# Replacements in a minibinder against an Ancylobacter sonchi calcium-binding protein

The target was a calcium-binding protein from Ancylobacter sonchi.

Target sequence: GAGGSDSLYGHDGSDRLFGENGNDYMTGGKGTDAYYGGAGYDYAILEQGSGVDYFVDWNVTRDRVVFDSDIFTSIGAVLTAAFQNGTDVVIWDGHDGIVLQNAKLADLTPSNFLFV

Starting binder sequence: MRLFAFRAKVTDGREIDRAVRRFERALRRDGRGASSYYVEVLTTGLTRAQKRELAEQLLRVLEEFEAAA

Here is the predicted structure of the unmutated complex.
Amino acid sequence: GAGGSDSLYGHDGSDRLFGENGNDYMTGGKGTDAYYGGAGYDYAILEQGSGVDYFVDWNVTRDRVVFDSDIFTSIGAVLTAAFQNGTDVVIWDGHDGIVLQNAKLADLTPSNFLFV
Amino acid sequence: MRLFAFRAKVTDGREIDRAVRRFERALRRDGRGASSYYVEVLTTGLTRAQKRELAEQLLRVLEEFEAAA
């Protein structure tokens, strides 16, 4: 969106969400979705039932994932489930989750996650 | 490096406004000097729309606080 913070909602099915400038709140919905945060502090919001999504341009210093508390309740649960898969970090509970592309598991901190 | 943490349980949509105000007050009281911000809110029982509303309000409060810091 323009200049300010935007809320972006995908449809069911596979979608690409582009936040561009500003701090953006991106919710892909059901299906496999790709998040491109762009500039600013960007949030990938994963609702229960979202499946496995991808944060393509993940930047550990600015970007965050918001997990529905019915997927993961805490950073401890996230870090227990997370693993490094090549150049990417995979975080999923067997049903719902996210792949952080070009990320290192060791770089992730509590500041990268919220649980709501 | 100091972590600010906020934990709450919100299982009724009528609690959303109060929870957001509590978060904002906690940030004003304890969030200065923190290098990272962490939120755990259990929302079991809320509808998807209510969870989305709560998440967006909490994130907007955090964004405004961080911008002013």

All structures and binding effects described here were computed, and none was measured experimentally.

## 1. R48E

R48E, in helix 2 of the starting template, was predicted to bind much more weakly. Arginine had formed a salt bridge with target E47 and a hydrogen bond to the backbone of target Q48. Glutamate lost both and placed a negative charge beside E47, so repulsion probably added to the cost. The template was retained.

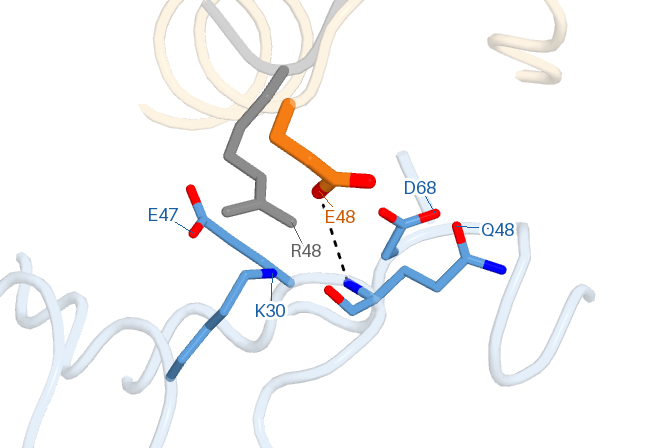
R48E beside target K30, E47, Q48 and D68, with the old side chain gray, the new one orange and target residues blue. These views use one predicted model apiece and draw its polar contacts as dashes; the description keeps to bonds found in a majority of the models.

## 2. V39I

V39I was computed to be unfavorable and was dropped. At this strand 2 position, both residues rested against target L114 and shared a backbone hydrogen bond with target F115. These unchanged contacts did not explain the result, although binder R48 now lay near the like-charged target K30.

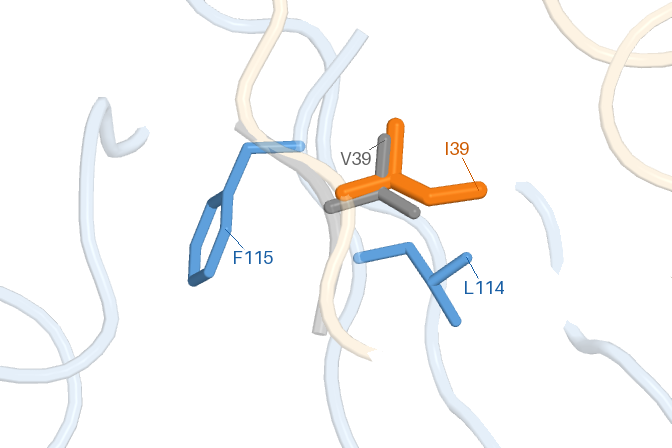
V39I with target L114 and F115.

## 3. L59W

With L59W, the binder was predicted to bind far more weakly, so leucine stayed. From helix 2, it had nestled among target Y25, Y43, V66 and L114. The candidate could not be placed reliably, suggesting that tryptophan was too bulky for this hydrophobic patch.

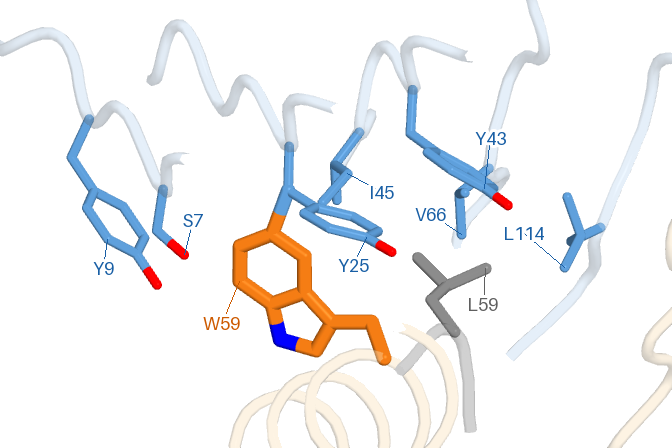
L59W among target Y25, Y43, I45, V66 and L114.

## 4. Y37L

The strand 2 replacement Y37L was computed to be unfavorable, leaving the template unchanged. Tyrosine had only grazed target P110 and S111. Leucine hydrogen-bonded to S111 through its backbone, but binder L3 came away from P110 and binder S36 from S111, losses that may have outweighed the new bond.

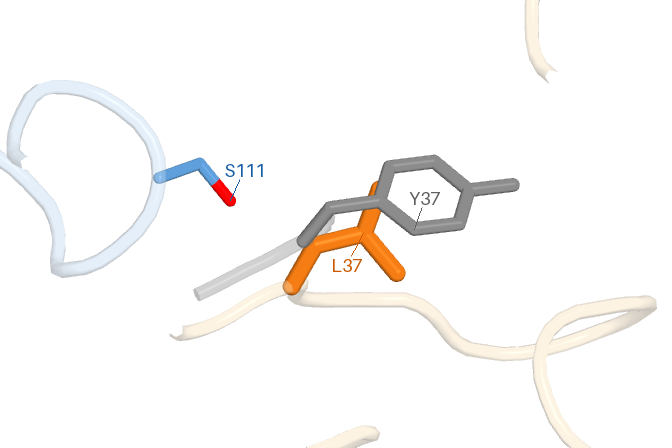
Y37L next to target S111.

## 5. Y37Q+L42Y+L59F+E66Y

Y37Q+L42Y+L59F+E66Y was predicted to bind much more weakly and was set aside. In the template, binder L42 touched target T73, L59 occupied the hydrophobic patch, and E66 paired with target R64. No dependable complex emerged. Crowding at position 59 and removal of the salt bridge were plausible causes, but could not be separated.

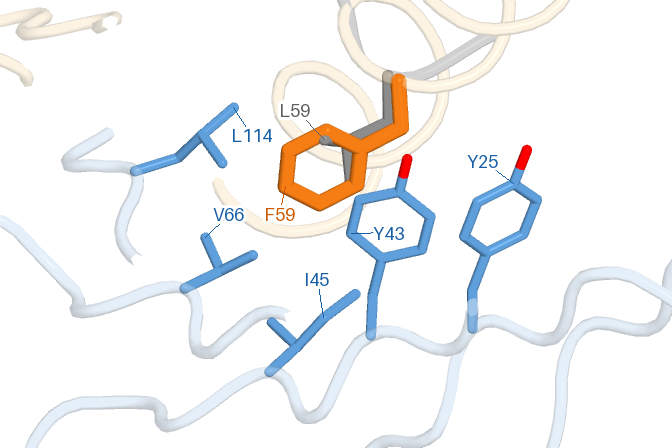
L59F with target Y25, Y43, I45, V66 and L114.

## 6. T43I+T44V+L59V+L62Y

The combination T43I+T44V+L59V+L62Y was computed to be strongly unfavorable and was not kept. The binder's loop threonines, T43 and T44, had hydrogen-bonded to target S69 and D70, respectively, and their replacements lacked hydroxyl groups. The candidate also shortened residue 59 and enlarged the lightly engaged residue 62. Its placement was too uncertain to show which change mattered.

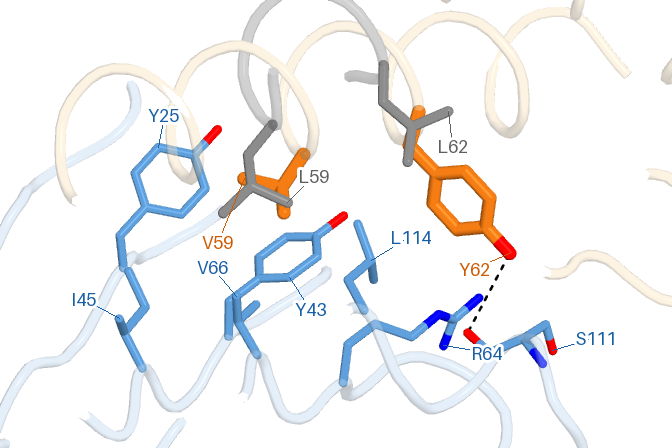
L59V+L62Y near target Y25, Y43, R64, V66 and L114.

## 7. Y38H+R48E+E56R+E66T

Y38H+R48E+E56R+E66T was predicted to bind far more weakly, and the template stood. The replacements removed the charge pairing with target E47 and R64. They also altered binder Y38, which had lain against target I75, P110 and F115, and binder E56, a hydrogen-bond partner of target Y9. The new geometry was unresolved, but R48E, costly by itself, probably contributed.

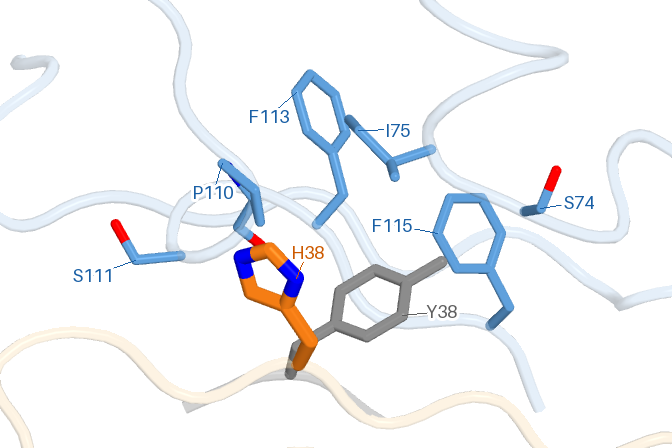
Y38H laid onto the template's pose, near target I75, P110 and F115.

## 8. Y37F+L42A+L59V+E63K

Y37F+L42A+L59V+E63K was computed to be unfavorable and was discarded. Binder V59 still reached target Y25 and Y43, but no longer V66 or L114. Binder K63 leaned on target N23 and Y43 without glutamate's hydrogen bonds to S5, N23 and Y25. On the binder strand, A42 lost target T73 and F37 remained peripheral. Thinner packing and lost hydrogen bonds may both have mattered.

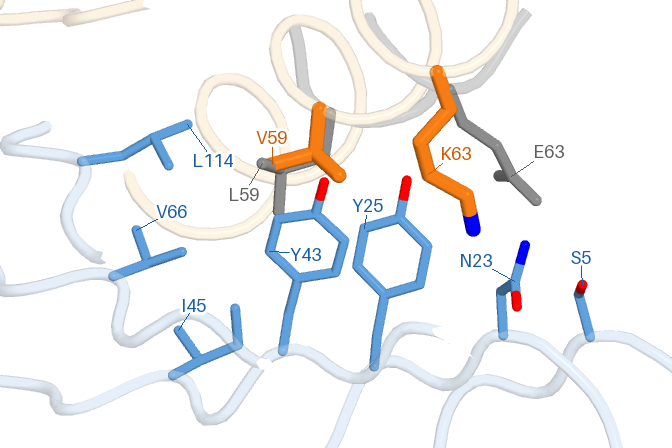
L59V+E63K with target S5, N23, Y25, Y43, V66 and L114.

## 9. L3V+S36N+Y38F+L42V

The candidate carrying L3V+S36N+Y38F+L42V was predicted to bind more weakly and was not adopted. Binder F38 stayed against target I75 and P110, but lost F115 and, lacking a hydroxyl, the hydrogen bond to the I75 backbone. The shorter V3 and V42 lost target P110 and T73, respectively, while N36 only brushed the surface. The penalty may have been shared among these losses.

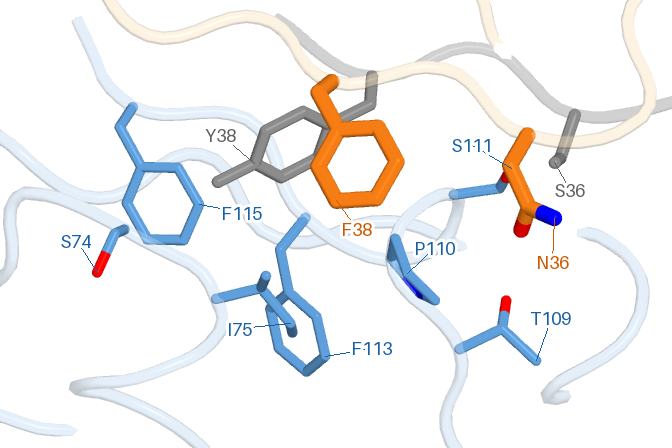
Y38F+S36N near target I75, T109, P110, S111 and F115.

## 10. Y37S+Y38M+T43I+L62E

Y37S+Y38M+T43I+L62E was computed to be highly unfavorable, so the template remained. The binder gave up the Y38 ring and hydroxyl at target I75 and the T43 hydroxyl near target S69, and acquired a charge where L62 had skimmed target Y43, R64 and L114. Without a trustworthy arrangement of the chains, the cause stayed open.

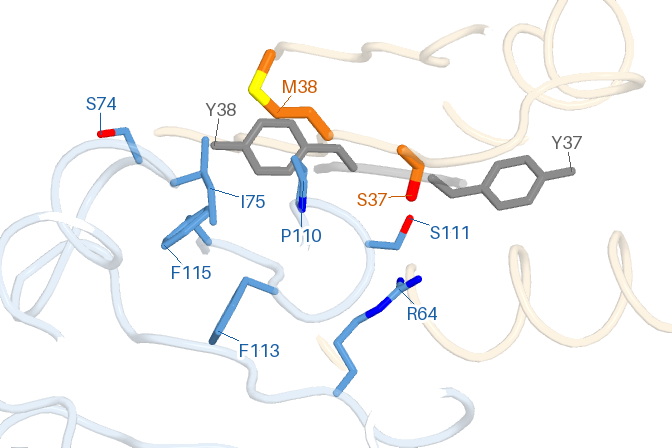
Y38M+Y37S with target I75, P110, S111 and F115.

## 11. S36Y+Y37L+Q50E+E56I

S36Y+Y37L+Q50E+E56I was predicted to bind more tightly and became the template. Where serine had touched target S111, binder Y36 lay against T109 and P110. Binder I56 traded glutamate's hydrogen bond with target Y9 for packing against Y25, which binder R60 now also reached. The binder's L37 backbone bonded to target S111, while position 50 stayed off the interface. Binder T44 and L58 lost their contacts with target D70 and V116.

Added nonpolar packing at positions 36 and 56 was a plausible source of the gain, especially as Y37L alone had been unfavorable, but neither replacement was isolated.

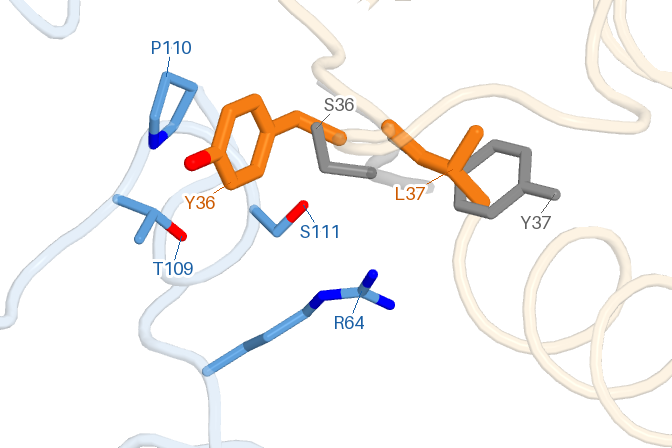
S36Y+Y37L beside target R64, T109, P110 and S111.

## 12. Y36E+Y38E+V41E+E63D

Against the new template, Y36E+Y38E+V41E+E63D was computed to be strongly unfavorable and was rejected. Glutamates replaced the tyrosines around target P110 and the valine whose backbone paired with target F115, while aspartate shortened the reach toward target S5, N23 and Y25. The binding mode was uncertain, though charged groups probably suited the strand's nonpolar surroundings poorly.

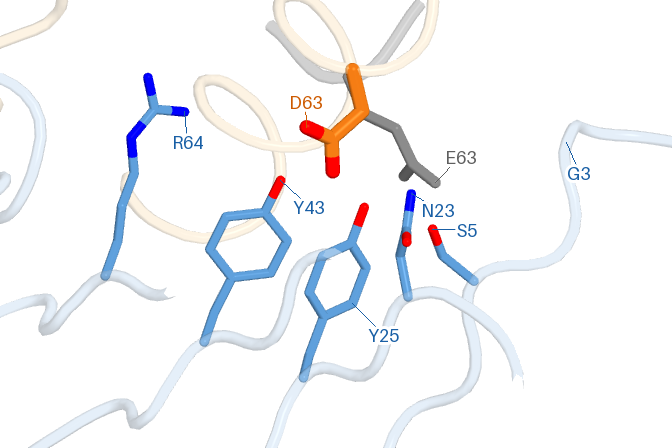
E63D laid onto the template's pose, near target S5, N23 and Y25.

## 13. R60M

R60M was predicted to bind about as tightly as the template, and arginine was kept. Both side chains reached from helix 2 to target Y25, suggesting that this contact did not need a positive charge.

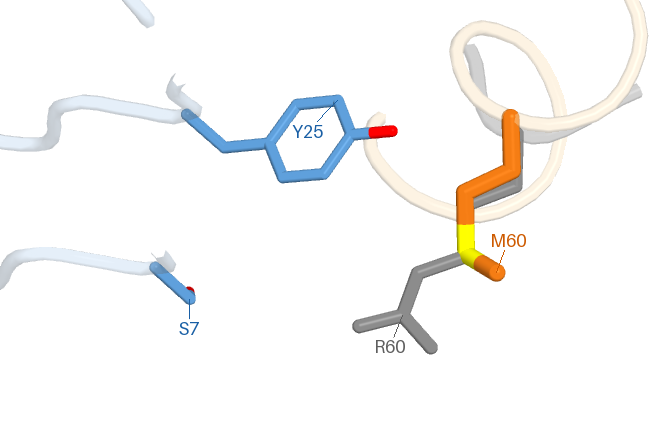
R60M with target S7 and Y25.

## 14. M1Q

M1Q was computed to be favorable and entered the template. Neither residue at the binder's N-terminus made a lasting contact with the target, so the interface offered no explanation.

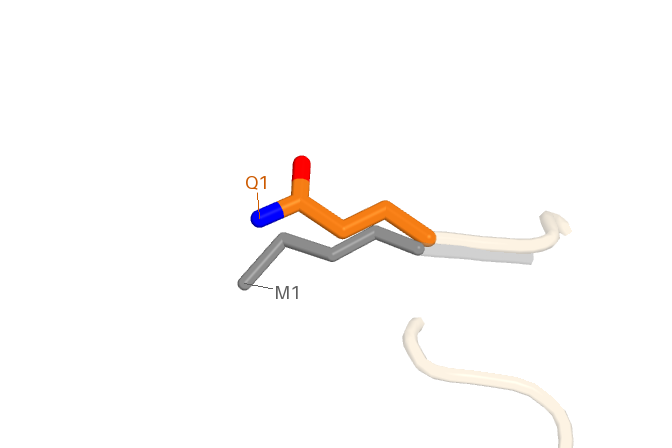
M1Q, with no target residue close enough to be drawn.

## 15. D12S+R32E+Y36S+L37Y

With D12S+R32E+Y36S+L37Y, the binder was predicted to bind much more weakly, and the template held. Restoring serine at binder position 36 removed the packing against target T109 and P110, while Y37 preserved the backbone bond to target S111. Binder L3 also lost target P110, and R48 its salt bridge with target E47. This supported a role for Y36, although the loop replacements at 12 and 32, outside the interface, could have acted indirectly.

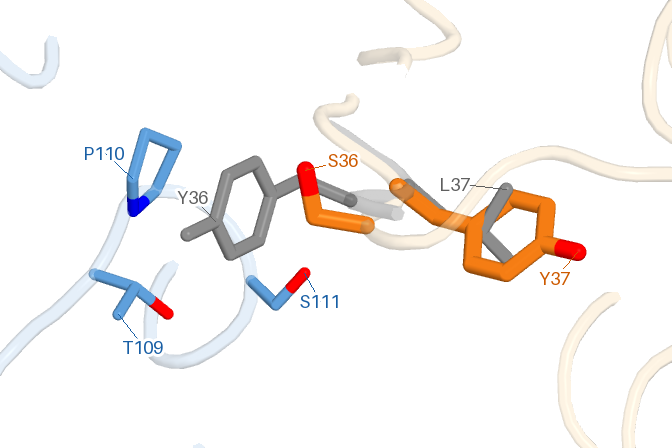
L37Y+Y36S near target T109, P110 and S111.

## 16. E40R+R52S+L59E+E63N

E40R+R52S+L59E+E63N was computed to be very unfavorable and was not carried forward. In the template, binder E40 touched target T73 and S74, R52 paired with target E47, and E63 hydrogen-bonded to target S5, N23 and Y25. The candidate had no well-defined position on the target. A charge at position 59, facing the hydrophobic patch, was one likely liability among several.

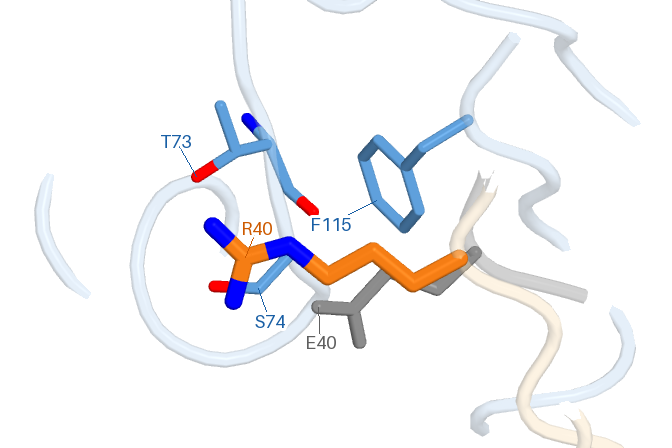
E40R laid onto the template's pose, beside target T73, S74 and F115.

## Final design

The best design was candidate 14, carrying M1Q+S36Y+Y37L+Q50E+E56I. It was predicted to bind far more tightly than the starting binder, with a confidently modeled interface.

Final sequence: QRLFAFRAKVTDGREIDRAVRRFERALRRDGRGASYLYVEVLTTGLTRAEKRELAIQLLRVLEEFEAAA

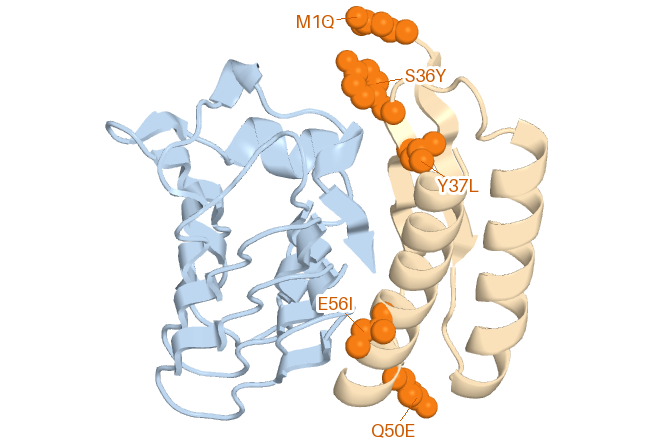
The final complex, with the target pale blue, the binder pale orange and side chains that differ from the start as orange spheres.

## What the predictions favored

The predictions favored a binder strand paired with target F115 through the backbones of V39 and V41. Alongside it, they favored tyrosine at 36, covering target T109 and P110, and at 38, supplying both ring packing and a hydrogen bond to the backbone of target I75. In the following loop, T43 offered a small polar partner for target S69.

On helix 2, the preferred design placed leucine at 59 against target Y25, Y43, V66 and L114. Every candidate with an aromatic, shorter or charged residue there was predicted to bind more weakly, though only tryptophan was tried alone. Nonpolar binder residues extended this surface, with I56 on target Y25 and I45, and L54 and A55 on target V116.

Around that packing, the models favored complementary polar groups: binder R48 and R52 at target E47, K51 at target D68 and D70, E66 at target R64, and E63 hydrogen-bonding to target S5, N23 and Y25. They disfavored glutamate at 48 and isoleucine at 39, as well as combinations that stripped away the tyrosines at 36 or 38, the hydroxyl at 43 or the glutamate at 63.